The target was large ribosomal subunit protein uL11 from Coprothermobacter proteolyticus.

Target sequence: MAKKIAAQFRLLLPAGKATPAPPVGPALGQRGVNIMEFIKRFNAATASMGDVLVPVDVTVFADKSFTFEVRTPPASFLLKKAAKVEKGSGEPNKVTVGKVTRAQVEEIAKQKMKDLNTEDLEAAVRIIEGTARSMGIQVVD

Starting nanobody (VHH), numbered sequentially along the chain: QLQLVESGGGLVQAGGSMRLSCAASRNITGYQYGWHRQAPGKQRELVAKIEFSITDYADSVKGRFTISRDNTKNTVYLQMNSLKVEDTAVYYCAAFDYSRTRTYWGQGTQVTVSS

Here is the predicted structure of the unmutated complex.
Amino acid sequence: MAKKIAAQFRLLLPAGKATPAPPVGPALGQRGVNIMEFIKRFNAATASMGDVLVPVDVTVFADKSFTFEVRTPPASFLLKKAAKVEKGSGEPNKVTVGKVTRAQVEEIAKQKMKDLNTEDLEAAVRIIEGTARSMGIQVVD
Amino acid sequence: QLQLVESGGGLVQAGGSMRLSCAASRNITGYQYGWHRQAPGKQRELVAKIEFSITDYADSVKGRFTISRDNTKNTVYLQMNSLKVEDTAVYYCAAFDYSRTRTYWGQGTQVTVSS
């Protein structure tokens, strides 16, 4: 008999470096999941990814077992890395904090298409460009 | 099951150059690839990674090492220039598979930099 899903939620966690501190401990603890087992499995699975925050989709079953899937990083994170900035602009229409090329935007869009559930690259590119502008990152040729 | 095989290691004089290769057993477009190294008595550390044409490097190798890949050959490279004795280590190729939420490791290749 297939296991019954009790909860599904997303966390944003540092690859290889999750701890029982919030948000992991509270999110899993209130659902009766073995927090240290999650941490050990997540850190082992993501050990090779380096210093990156990743979205993690967690499924908890009625028997308190769990699965998780790591998704590609958020577009905002990828844009900051490509532009080599630490944070976006508080006033993006007045201050440009960095630049990315159109080619970098297209590469990010292609990888994020799996998460966007779309096959329209131009639509994905427009989404990534919008995110860049909202952060004060200029898209250049 | 994805297999990674490193090659290109060996002995090199300080100041020299070397290129490591990591051949993957199948085409895995979209994987994050990285090179890690482990010196004797030390923990394994990430040296370089590539994902979405975005590269990142450990501070100790910036400006000297370059990671790249050739998707037509399913191969990831690490070009190492201006090598130092401190770069002596076993170098491991790694790939992260998002669909399985899993890291695959190669067996490693020894790089020895003599003074």

All structures were modelled, and every effect on binding is a prediction rather than a measurement.

## Candidate 1: T103K

T103K in CDR3 scored far below the starting design, which remained the reference. The threonine had packed against target S48 and hydrogen-bonded to that residue and to the backbone of target A45. The lysine variant could not be placed reliably, so losing those bonds is only a possible explanation in this sequence context.

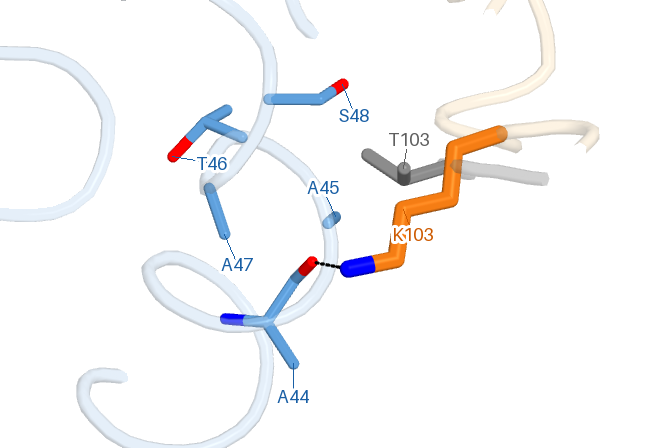
T103K near target A44 to S48, with the old side chain gray, the new one orange and target residues blue. Each close-up shows one of several predicted models, with close polar atoms joined by dashes; some don't hold up in repeat predictions, and the text doesn't count them.

## Candidate 2: F52G

With F52G in CDR2, predicted binding was weaker, and the substitution was dropped. The phenylalanine had rested against L78, E107 and Q111, all in target helices. No dependable complex emerged, but glycine has no side chain and probably left this surface uncovered.

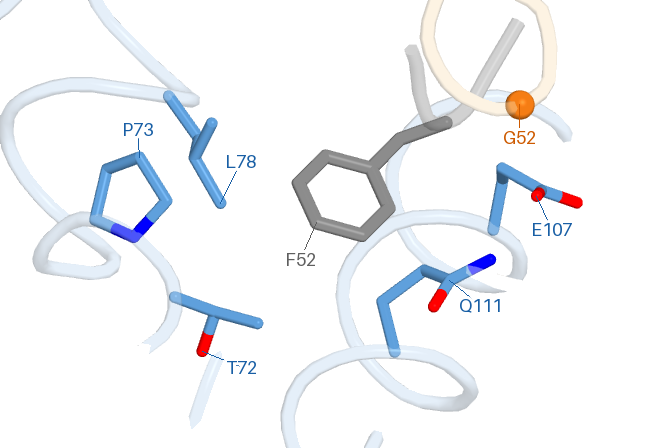
F52G laid onto the earlier design's pose, near target L78, E107 and Q111.

## Candidate 3: Y98R and T101W

Together, Y98R and T101W in CDR3 had a large negative predicted effect, and neither was kept. Binder Y98 had lain against target M49 and V70 to P73, while binder T101 had contacted target F68 and V70 and hydrogen-bonded to the V70 backbone. The variant's binding geometry was uncertain, and the two effects could not be separated.

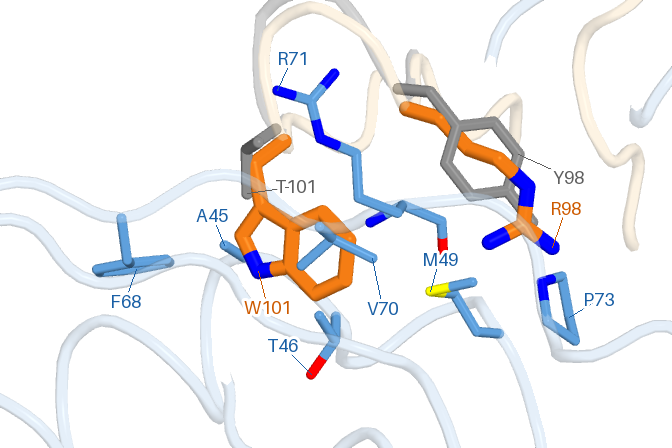
Y98R and T101W overlaid on the earlier design's pose, with target M49, F68, V70, R71 and P73.

## Candidate 4: E51F

E51F in CDR2 raised predicted affinity, and this candidate became the reference. The glutamate had only grazed target P73, whereas the phenylalanine packed against target Q111. An uncharged ring may suit this site better than a carboxylate, which is costly to shield from water without a partner. The gain came despite lost packing between binder Q32 and target M49, and between binder F52 and target L78.

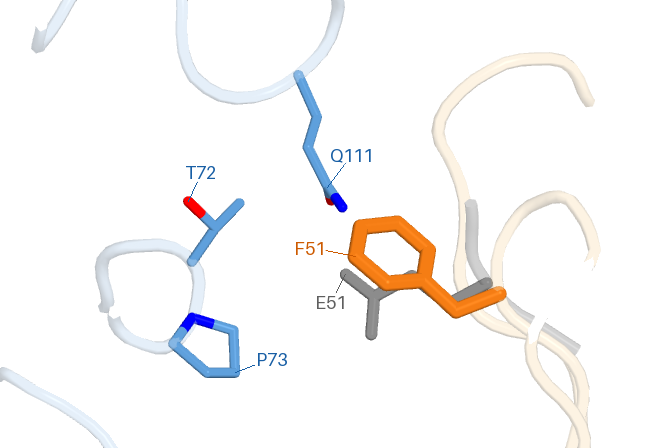
E51F beside target T72, P73 and Q111.

## Candidate 5: F52L

Adding F52L gave stronger predicted binding, so the reference now carried E51F and F52L. The phenylalanine had contacted target E107 and Q111; the leucine kept Q111 and reached target I108. Taken with the glycine result, this suggested that position 52 benefits from a hydrophobic side chain, with branched leucine fitting the helix better than a flat ring.

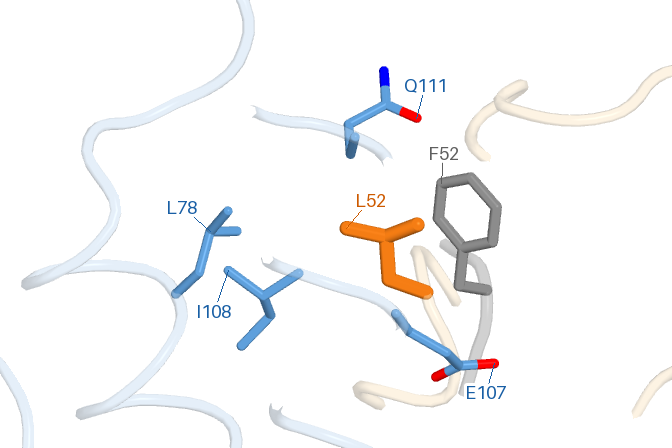
F52L among target L78, E107, I108 and Q111.

## Candidate 6: T55R and F96H

The candidate combining T55R in CDR2 with F96H in CDR3 was much less likely to bind, by the model, and was set aside. Binder T55 had made only marginal contact with target K84, whereas binder F96 had packed against target T46, M49 and V70. Position 96 had more packing to lose, but the variant gave no trustworthy structure, and this pair alone could not establish the cause.

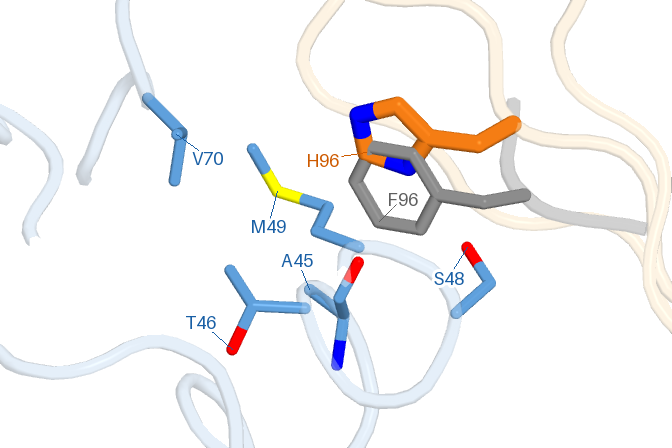
F96H with target T46, M49 and V70.

## Candidate 7: Y98A

Predicted affinity was far lower with Y98A, and the tyrosine was retained. Its ring had spanned target M49, V70, R71, T72 and P73. The variant's position on the target was unresolved, but alanine's methyl group presumably could not cover so broad a patch.

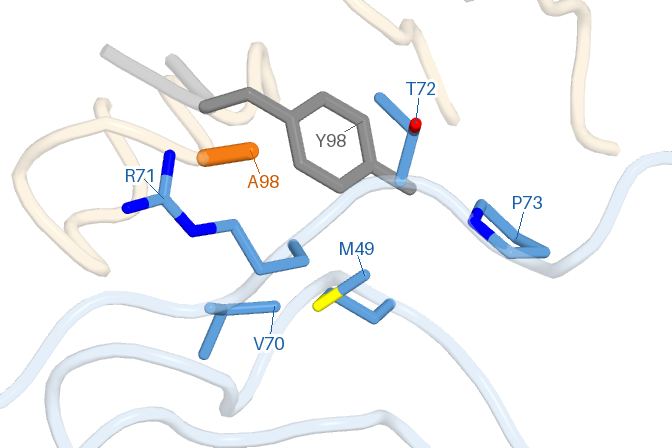
Y98A superimposed on the earlier design's pose, beside target M49 and V70 to P73.

## Candidate 8: T101F

T101F scored far below the reference and was discarded. The phenylalanine packed against target E69 and V70, but the threonine's contact with target F68 and its hydrogen bond to the V70 backbone were gone. This target strand probably favors a small residue that can bond to its backbone over a bulky ring. A new backbone hydrogen bond between binder S53 and target E107 did not compensate.

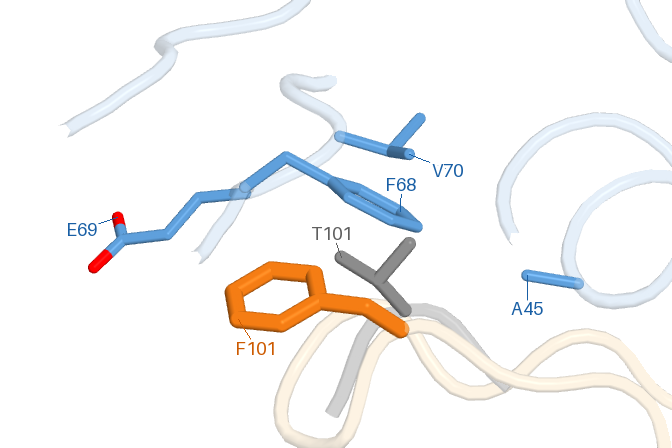
T101F next to target F68, E69 and V70.

## Candidate 9: K49I and F96Y

Pairing K49I in CDR2 with F96Y made predicted binding much weaker, leaving the reference unchanged. Binder K49 had hydrogen-bonded to the backbone of target M49, and binder F96 had sat against target T46, M49 and V70. Isoleucine's side chain cannot make that bond, and tyrosine adds a hydroxyl to a largely nonpolar contact. Either could have contributed, and no reliable complex was available to inspect.

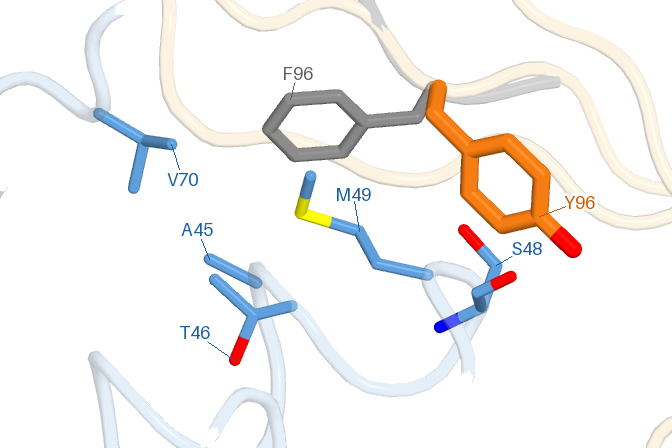
F96Y placed on the earlier design's pose, near target T46, M49 and V70.

## Candidate 10: Y98V

The predicted effect of Y98V was strongly negative, and it was not carried forward. The model found no convincing arrangement to replace the tyrosine's packing on target M49 and V70 to P73. Valine is hydrophobic but short, which suggested that this site needs the reach or flat face of a ring.

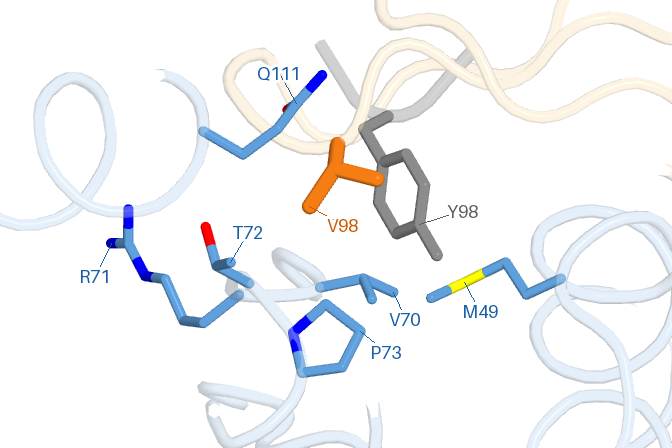
Y98V alongside target M49 and V70 to P73.

## Candidate 11: F96H

F96H alone gave far lower predicted affinity, so the phenylalanine stayed. No well-defined complex replaced its contacts with target T46, M49 and V70. The smaller, more polar histidine is probably a poor partner for methionine and valine. This substitution was enough to account for the decline in candidate 6, leaving the effect of T55R unknown.

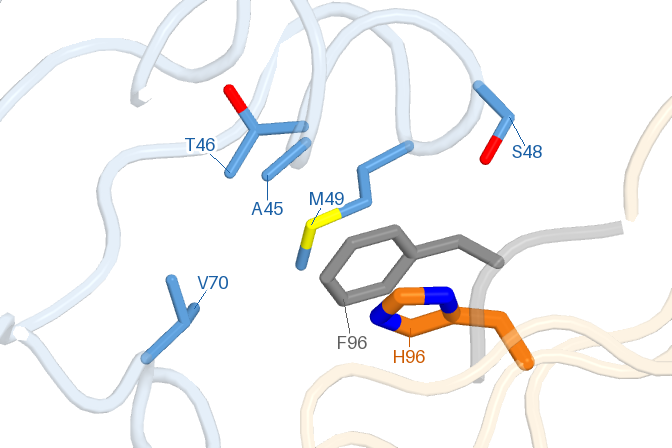
F96H amid target A45, T46, S48, M49 and V70.

## Candidate 12: Y98P

By the model, Y98P left the nanobody much less likely to bind, and it was rejected. Proline removed the ring that had covered target M49 and V70 to P73, and the variant could not be positioned with confidence. Proline may also constrain CDR3, but the alanine and valine results suggested that losing the ring was sufficient.

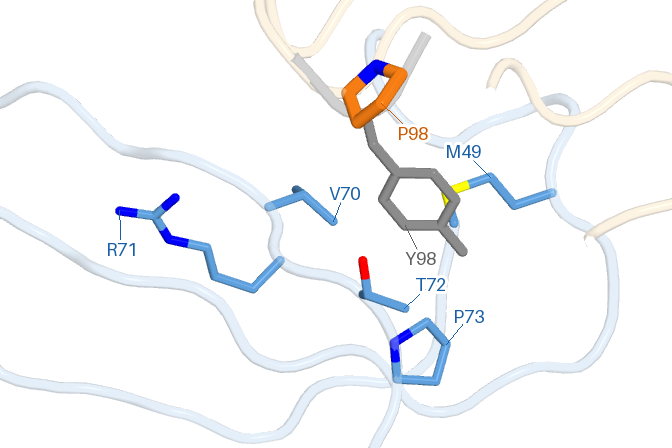
Y98P with target M49, V70, R71, T72 and P73.

## Candidate 13: I54L and F96H

I54L in CDR2, combined with F96H, scored far below the reference, and both were dropped. Binder I54 had nestled against L78, K81 and A82 on a target helix, and binder F96 against target T46, M49 and V70. The new contacts were undetermined. Because F96H had caused a large predicted loss by itself, the result said little about leucine at position 54.

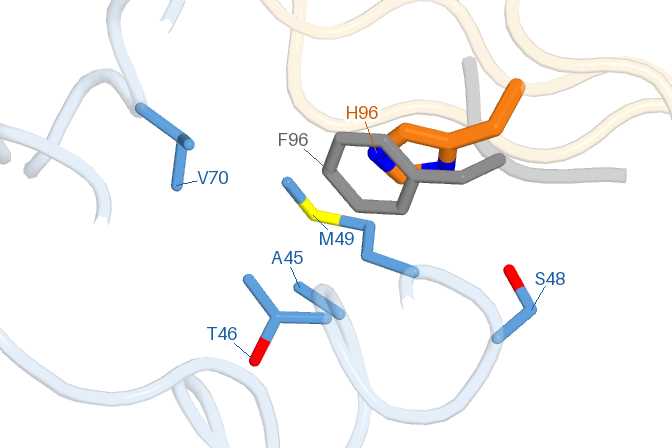
F96H in the vicinity of target T46, M49 and V70.

## Candidate 14: K49I

On its own, K49I left predicted binding essentially unchanged, and the reference kept its lysine. The isoleucine lost the hydrogen bond to the backbone of target M49 and only brushed target S48 and M49, while binder S53 gained a backbone hydrogen bond with target E107. The lysine's bond therefore appeared dispensable, pointing to F96Y as the likelier cause of the decline in candidate 9.

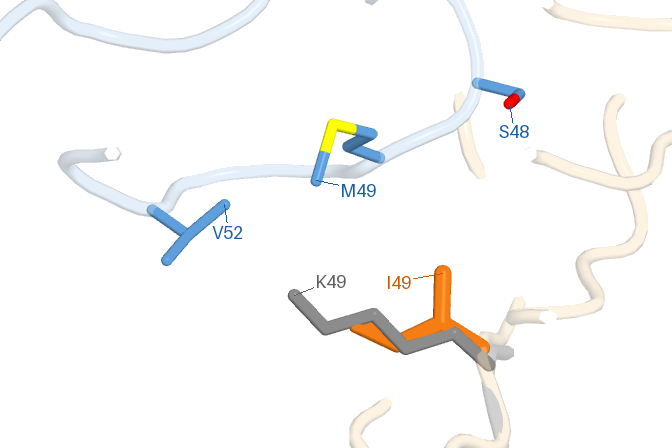
K49I near target S48, M49 and V52.

## Candidate 15: Q32Y and T103S

Q32Y in CDR1 together with T103S scored about level with the reference, and neither was adopted. Binder Q32 had scarcely reached target S48 and M49; the tyrosine packed against M49 and hydrogen-bonded to its backbone. The serine preserved the threonine's hydrogen bonds to target A45 and S48, trading packing on S48 for a bond to its backbone.

Elsewhere, binder A94 and A95 gained contacts with target S48, and binder S53 with target E107, while binder K49 lost its bond to target M49. These changes may have offset one another, or each may have mattered little.

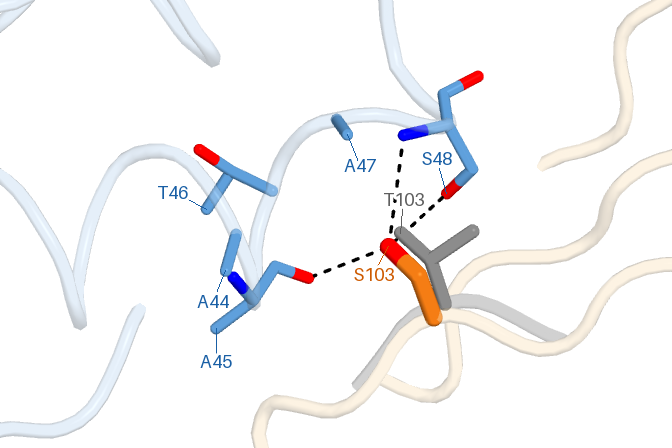
T103S beside target A44 to S48.

## Candidate 16: F51L

Predicted affinity was lower with F51L, and the phenylalanine was kept. In the reference, its ring lay against target T72, L78 and Q111, whereas the leucine packed only against target P73. A backbone hydrogen bond also formed between binder G30 and target Q111. As with glutamate earlier, the smaller side chain seemed less able to bridge the target's loop and helices.

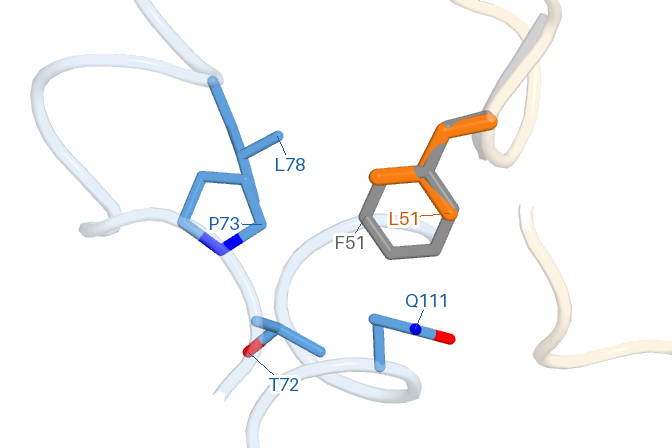
F51L among target T72, P73, L78 and Q111.

## Candidate 17: T29E and T103K

T29E in CDR1 combined with T103K had a positive predicted effect, and this candidate became the reference. Binder position 29 made no consistent target contact before or after. The lysine at 103 exchanged the threonine's contacts with target A45 and S48 for a hydrogen bond to the backbone of target A44. Binder K49 gained a bond to the backbone of target D51 and binder S53 a backbone bond with target E107, while binder F96 lost its packing on target T46.

T103K alone had scored far below the starting design, and the contacts did not explain the reversal. T29E, the intervening CDR2 substitutions or both may have changed how the lysine was accommodated.

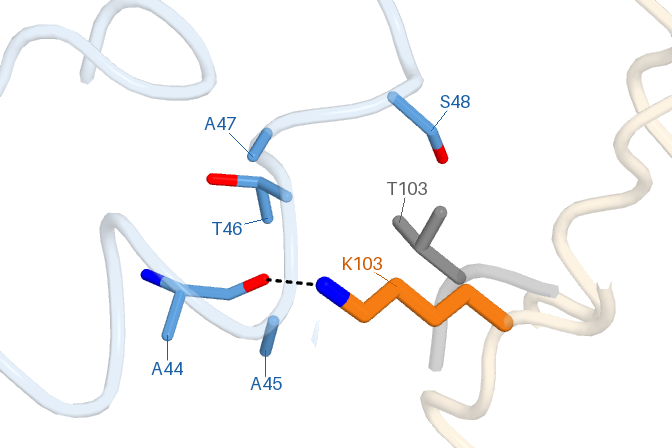
T103K with target A44, A45, T46, A47 and S48.

## The final design and what the predictions favor

Candidate 17 was the best overall, carrying T29E, E51F, F52L and T103K. Its predicted binding was far stronger than that of the starting design, and its interface was modelled with moderate confidence.

Final sequence: QLQLVESGGGLVQAGGSMRLSCAASRNIEGYQYGWHRQAPGKQRELVAKIFLSITDYADSVKGRFTISRDNTKNTVYLQMNSLKVEDTAVYYCAAFDYSRTRKYWGQGTQVTVSS

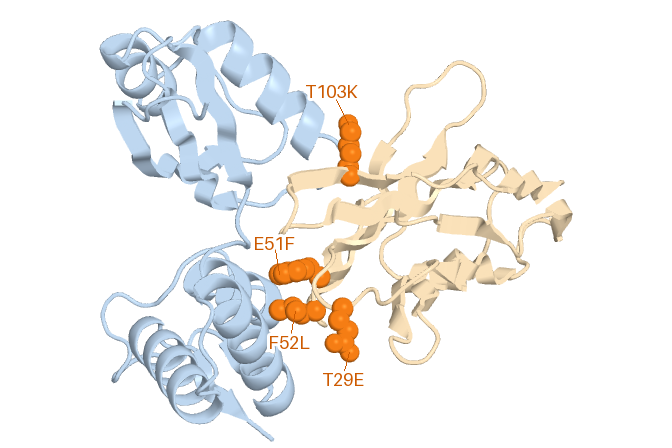
The whole final complex, with the target pale blue, the binder pale orange and side chains that differ from the start as orange spheres.

In CDR3, the predictions favored phenylalanine at 96 against target M49 and V70, tyrosine at 98 across target M49 and V70 to P73, and a small threonine at 101 bonded to the target's V70 backbone. In CDR2, they favored an aromatic ring at 51 against target T72, L78 and Q111, and leucine at 52 against target E107, I108 and Q111.

Other contacts completed the modelled interface but were not tested individually. Binder I54 packed against target L78, K81 and A82, binder D56 formed a salt bridge with target K81, binder Q32 engaged target M49, and the binder's framework residues H36 and W105 met target S48. Binder position 49 tolerated isoleucine, while lysine at 103 was favored only alongside T29E, E51F and F52L.

The predictions argued against shrinking binder position 51 or making it acidic, and against removing the side chain at 52. They argued most strongly against histidine and probably tyrosine at 96, loss of the ring at 98, and a bulky aromatic residue at 101.